The surface this nanobody covers is a patch of β-strands, a short connecting loop and the C-terminal tail of a KTSC domain-containing protein from Oenococcus oeni. All structures and binding effects described here are computed predictions, not experimental findings.

The target sequence is: MEFRKVMSNNINHVGYDQNTGKLTVIFRDGRVYSYGNIAFKTYYSFINATSIGRYFAIYIKHRPYQRGY

The starting nanobody is: EVQLLESGGGEVQPGGSLRLSCAASGFTLSNSIMSWYRQAPGKQREWVSIILSPTLDDYAESVKGRFTISRDNAKNTLYLQMSSLRAEDTAVYYCARLRRVDESVPDGGGAYYWGQGTLVTVKP

Predicted complex (target, then binder):
Amino acid sequence: MEFRKVMSNNINHVGYDQNTGKLTVIFRDGRVYSYGNIAFKTYYSFINATSIGRYFAIYIKHRPYQRGY
Amino acid sequence: EVQLLESGGGEVQPGGSLRLSCAASGFTLSNSIMSWYRQAPGKQREWVSIILSPTLDDYAESVKGRFTISRDNAKNTLYLQMSSLRAEDTAVYYCARLRRVDESVPDGGGAYYWGQGTLVTVKP
């Protein structure tokens, strides 16, 4: 899984594995969210959103969690 | 039982150096996302540095070029090498194992794992 730093007040890093569809979102306060079955198009829209934090809250946060960093 | 024990804090003159250590027990440090935080008196706790892989670490802008995060997997220990210290770096420094927010089965009890902190004082 490859991580990138993102420009957000609350989200620090985002990791995505295109082979498994696993998405990991790391917050500045140390919370870690992990999700499975995330389409590449959703990941791409997420990291390119005008507000990464708002995109997460609306489209990603409430999806089923997946174990693992 | 998961434990994190920071050490290496102390008083130092401006421009000085310190190396902080964080001994981890009850889990394998290399299987976790590890980070350093600090809290100055009267201020909010702030992120300092994170290690995500052997080749990926990152730093808050205020410490880039002066601080280096590392780990020794054989000793299950995280480090923060601090150099060119400034008065603004005065804080309690915390080692942290980042917390999964898995609602059903939280790893390690479902909370952040923080050490008790080690005080770094940079004299004016």

Numbering runs sequentially along each chain, without an antibody scheme, and residues are the binder's unless assigned to the target. Each design is built on the baseline, the best design so far, and compared with it.

In CDR3, R100 lies against target R67 and G68 and hydrogen-bonds to the backbone of target Q66. Does R100T improve binding? No, a regression is predicted. No reliable pose emerges, but threonine may be too short to replace arginine's contacts.

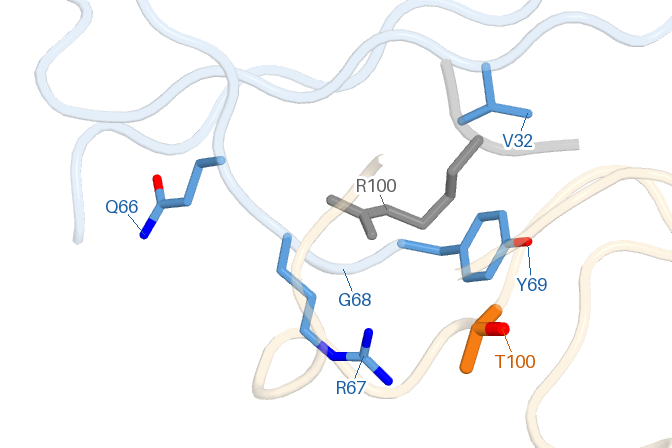
R100T overlaid on the earlier pose near target Q66, R67 and G68, with the old side chain gray, the new one orange and target residues blue. Throughout, dashed lines are the polar contacts of just the one model drawn; the description keeps to bonds found in a majority of the models.

Is R100K, which keeps that positive charge beside target R67, likely to gain or lose affinity? It is predicted to lose. The pose is again uncertain, though charge alone apparently cannot stand in for arginine here.

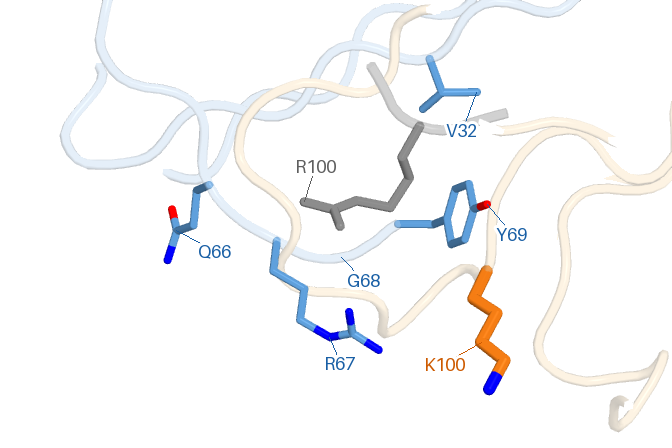
R100K overlaid on the earlier pose near target Q66, R67 and G68.

How does R100K/V105E/A111D, which also acidifies two CDR3 positions lacking steady target contacts, change affinity? Predicted affinity rises sharply, and this becomes the baseline. The pose shifts: K100 meets target Y69, while D111 hydrogen-bonds to the backbone of target V32 and forms a salt bridge with target R67. D58 pairs with target K5, and E105 finds no lasting partner. Acidic side chains plausibly suit this basic surface, but no single substitution can take the credit.

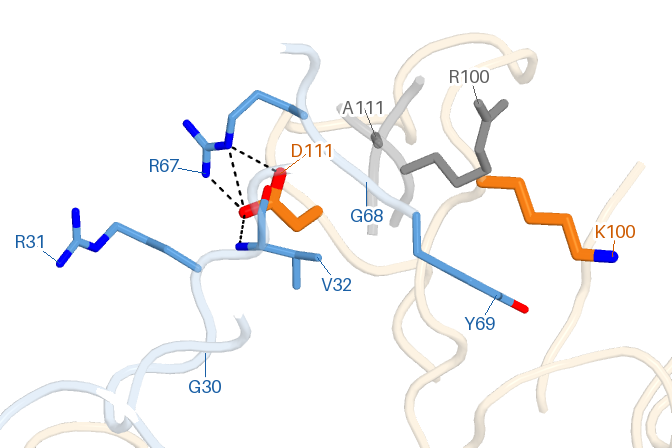
R100K and A111D near target V32, R67 and Y69, with the old binder overlaid on the new pose.

Besides pairing with target K5, D58 in CDR2 hydrogen-bonds to target H13. What should we expect from D58Q? Modelled binding is severely impaired. Without a dependable pose, glutamine's extra length is only a possible cause.

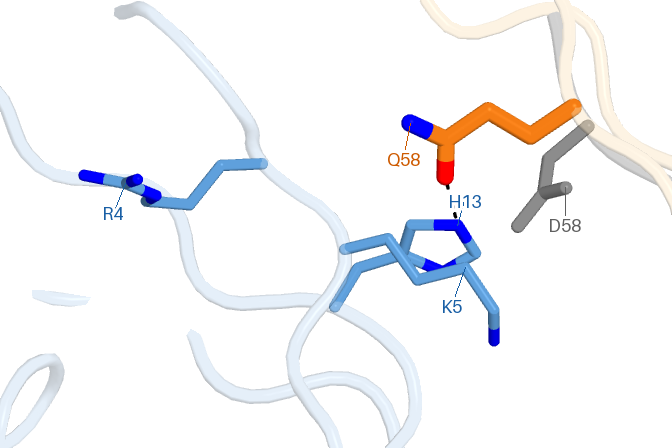
D58Q beside target K5 and H13.

V101 in CDR3 rests against target Q66, G68 and Y69. What's the verdict on V101S? Favourable: predicted binding improves, and the substitution is kept. Serine touches target G68 and hydrogen-bonds to target K22 in this model, suggesting that a small polar group suits this spot.

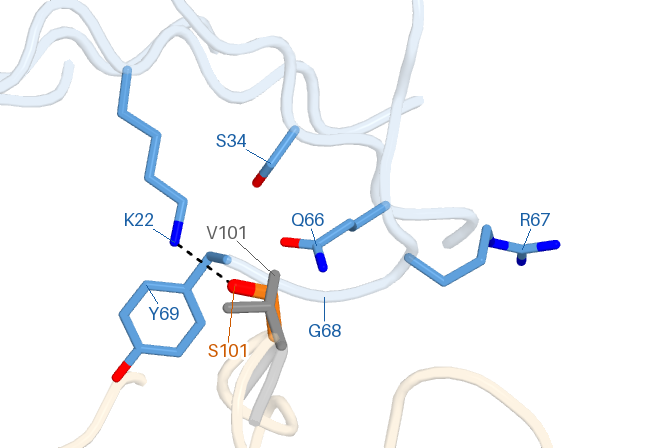
V101S with target K22, Q66, G68 and Y69.

Y112 in CDR3 contacts target G30 and V32, hydrogen-bonding to the glycine's backbone. Is Y112L an improvement? Yes, a predicted gain makes it the baseline. Leucine touches only target G30, while framework residue Y37 gains hydrogen bonds to the backbone of target R28 and G30. The smaller side chain may let that loop settle against the framework.

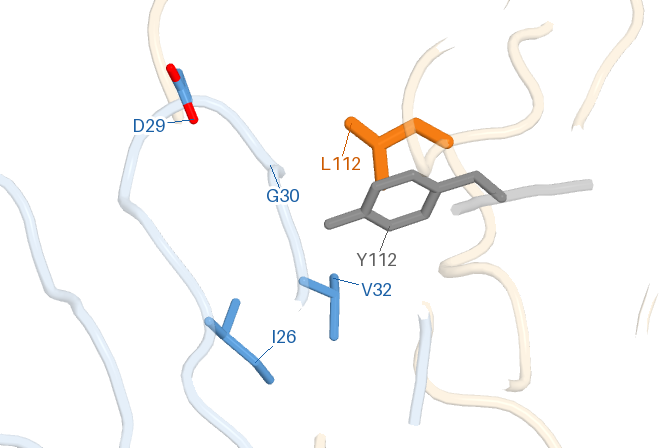
Y112L beside target D29, G30 and V32.

D58E lengthens the acid that engages target K5 and H13. Is affinity likely to rise or fall? It is predicted to fall steeply. Glutamate touches both residues but loses the salt bridge and hydrogen bond, so the longer chain probably fits poorly despite its charge.

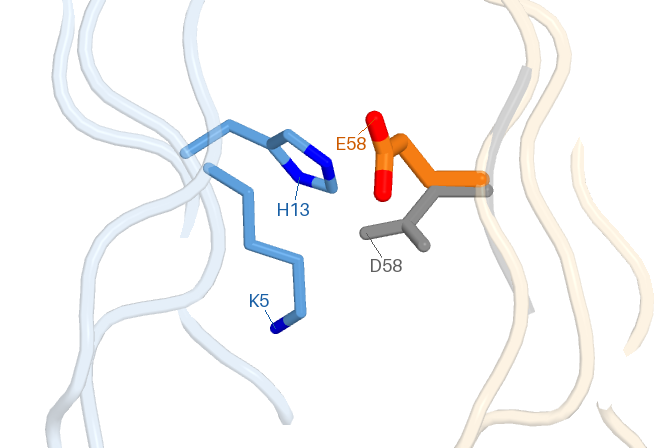
D58E beside target K5 and H13.

How does D58S, which offers target K5 and H13 a small neutral group instead, change affinity? The prediction is about the same, and D58 stays. Serine only grazes these residues. The salt bridge therefore looks dispensable, and length better explains the glutamine and glutamate results.

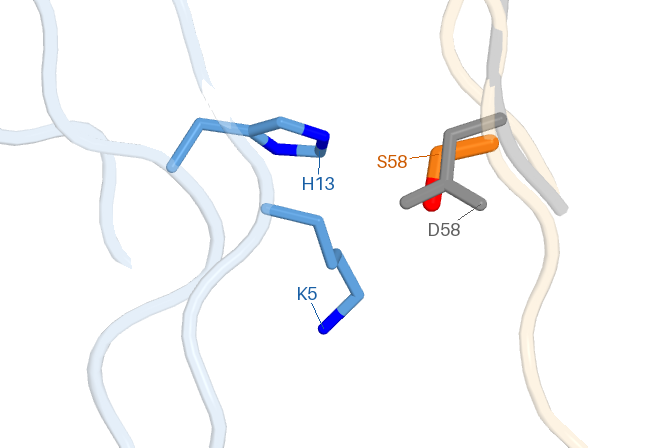
D58S beside target K5 and H13.

N31 in CDR1 skims target Y69, L52 in CDR2 sits against target F3 and H13, and D58 engages target K5 and H13. What is the expected outcome of N31R/L52F/D58N? Computed binding is greatly impaired. In a shifted pose, F52 meets target R54, N58 hydrogen-bonds to the backbone of target I58, and R31 has no steady contact. CDR2 seems to lose its seat, though the substitutions' effects cannot be separated.

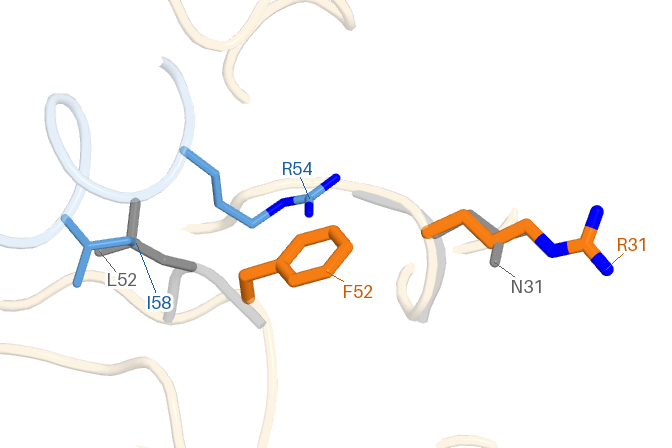
L52F and N31R with target R54 and I58, the old binder overlaid on the new pose.

R99 in CDR3 leans on target R67 and pairs backbone to backbone with target Y69. How does R99V fare? Very unfavourably, with much weaker predicted binding. The backbone bond survives, but contact with target R67 goes, and L98, D111 and D58 also lose interactions. Short, branched valine may disturb the loop's shape.

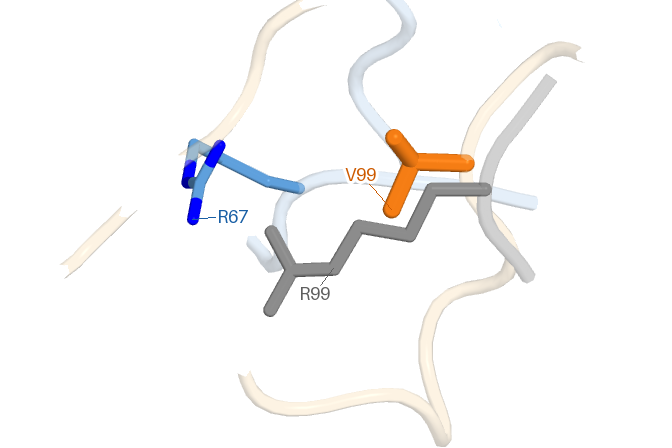
R99V beside target R67.

K100 lies against target Y69. Does restoring arginine with K100R improve binding? No, predicted binding is neither better nor worse, so lysine stays. Arginine makes the same contact, suggesting that either long, basic side chain serves in this pose.

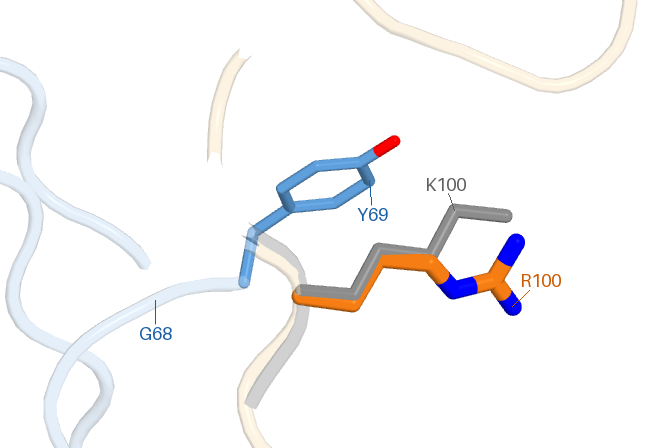
K100R beside target G68 and Y69.

L112 rests on target G30. Will L112T gain or lose affinity? A loss is predicted. Threonine hydrogen-bonds to that glycine's backbone, while L98 and D111 lose some packing. Tyrosine also bonded there and trailed leucine, so a nonpolar fit seems to matter more than the bond.

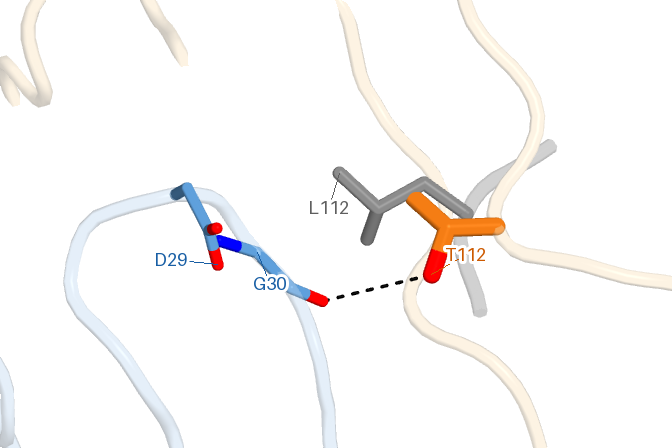
L112T beside target D29 and G30.

D111 contacts target R31, bonds to the backbone of target V32 and pairs with target R67. What does D111S do to affinity? It lowers it in the model. Serine keeps the backbone bond but cannot form the salt bridge, which suggests that the charge matters here.

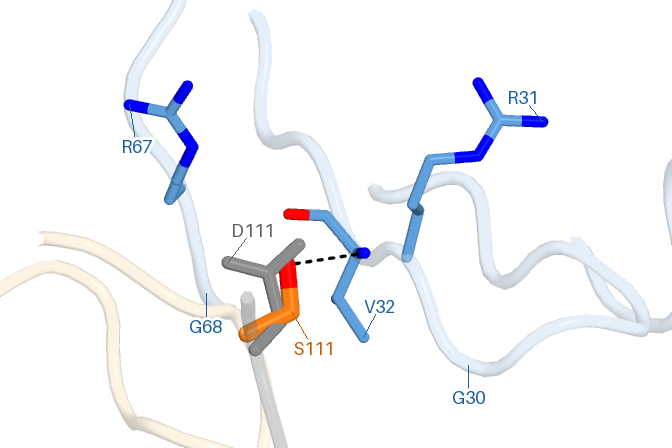
D111S with target R31, V32 and R67.

I33 in CDR1 touches target F3 and Y69. How should I33V compare with the baseline? Binding is expected to weaken. Valine retains the packing and backbone hydrogen bond with target Y69 but misses target F3 here, perhaps because it fills the space less fully.

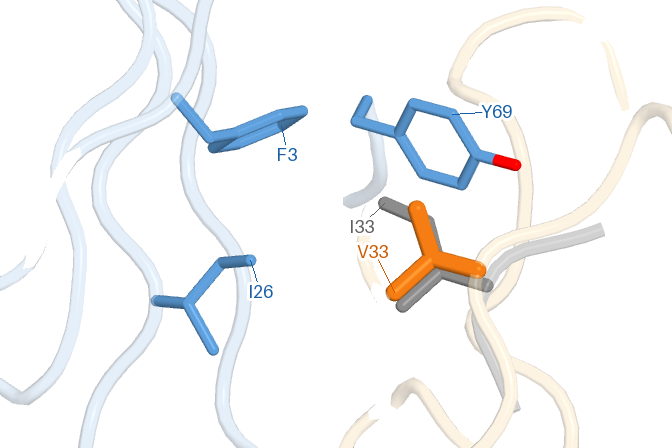
I33V with target F3, I26 and Y69.

L52 covers the rings of target F3 and H13. What's the verdict on L52Q? Strongly unfavourable for predicted binding. Glutamine still touches target F3 and hydrogen-bonds to the backbone of target M1 and F3, but leaves target H13. Those bonds apparently cannot replace leucine's hydrophobic fit.

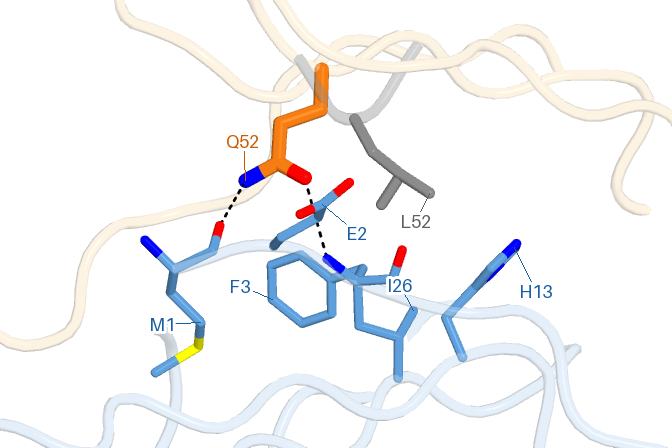
L52Q with target M1, F3 and H13.

K100 touches target Y69, S101 touches target G68 and Y69, and D111 pairs with target R67. Is K100R/S101V/D111S an improvement? No, the model predicts a regression. R100 keeps its contact and V101 adds target Q66, but S111 lacks the salt bridge. The earlier single substitutions point to positions 101 and 111 as the likely causes.

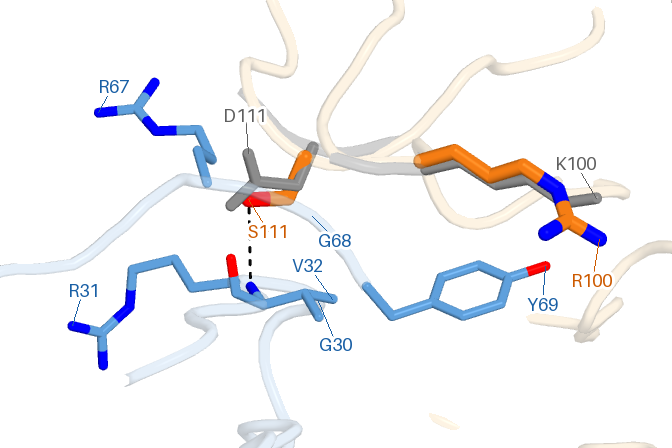
D111S and K100R with target V32, R67 and Y69.

S32 in CDR1 brushes target Y69, I33 contacts target F3 and Y69, and I50 in CDR2 just reaches target H13. Is S32L/I33V/I50S likely to gain or lose affinity? A large loss is predicted. Contacts at these positions hardly change, so they do not explain it. Y37 loses its hold on target R28, D29 and G30, hinting at an indirect effect.

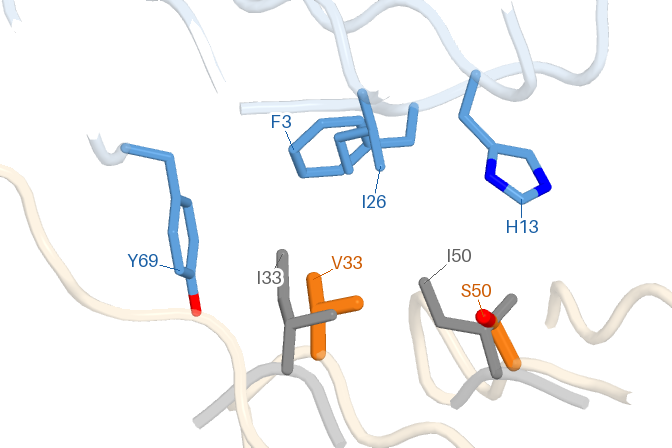
I33V and I50S with target F3, H13 and Y69.

The best design overall is R100K/V101S/V105E/A111D/Y112L, with a confidently modelled interface and far better predicted binding than the start.

Its sequence is: EVQLLESGGGEVQPGGSLRLSCAASGFTLSNSIMSWYRQAPGKQREWVSIILSPTLDDYAESVKGRFTISRDNAKNTLYLQMSSLRAEDTAVYYCARLRKSDESEPDGGGDLYWGQGTLVTVKP

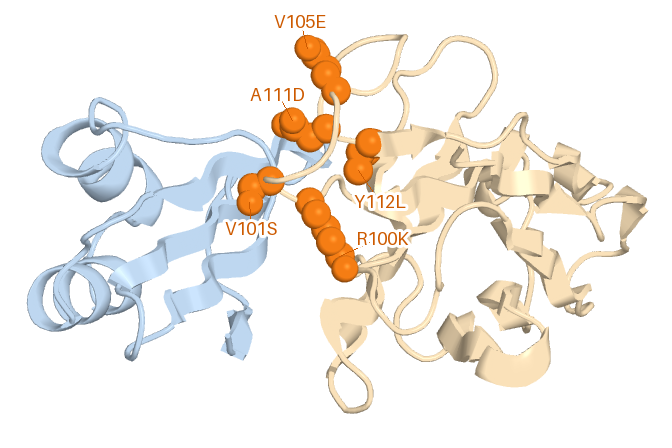
The whole final complex, with the target pale blue, the binder pale orange and side chains that differ from the start as orange spheres.

The predictions favor a binder that covers the target's aromatic residues with nonpolar side chains: I33 against target F3 and Y69, and L52 against target F3 and H13. In CDR3, they favor R99 along the target's tail, lysine or arginine at 100 in the final pose, a small polar serine at 101, and aspartate at 111 to pair with target R67. Leucine is preferred at 112, where it appears to help Y37 hold the target's R28–G30 loop. Position 58 does best with a short side chain, either aspartate or serine.

The models argue against lengthening 58, putting valine at 33 or 99, removing the charge at 111, and trading nonpolar packing for hydrogen bonds at 52 or 112.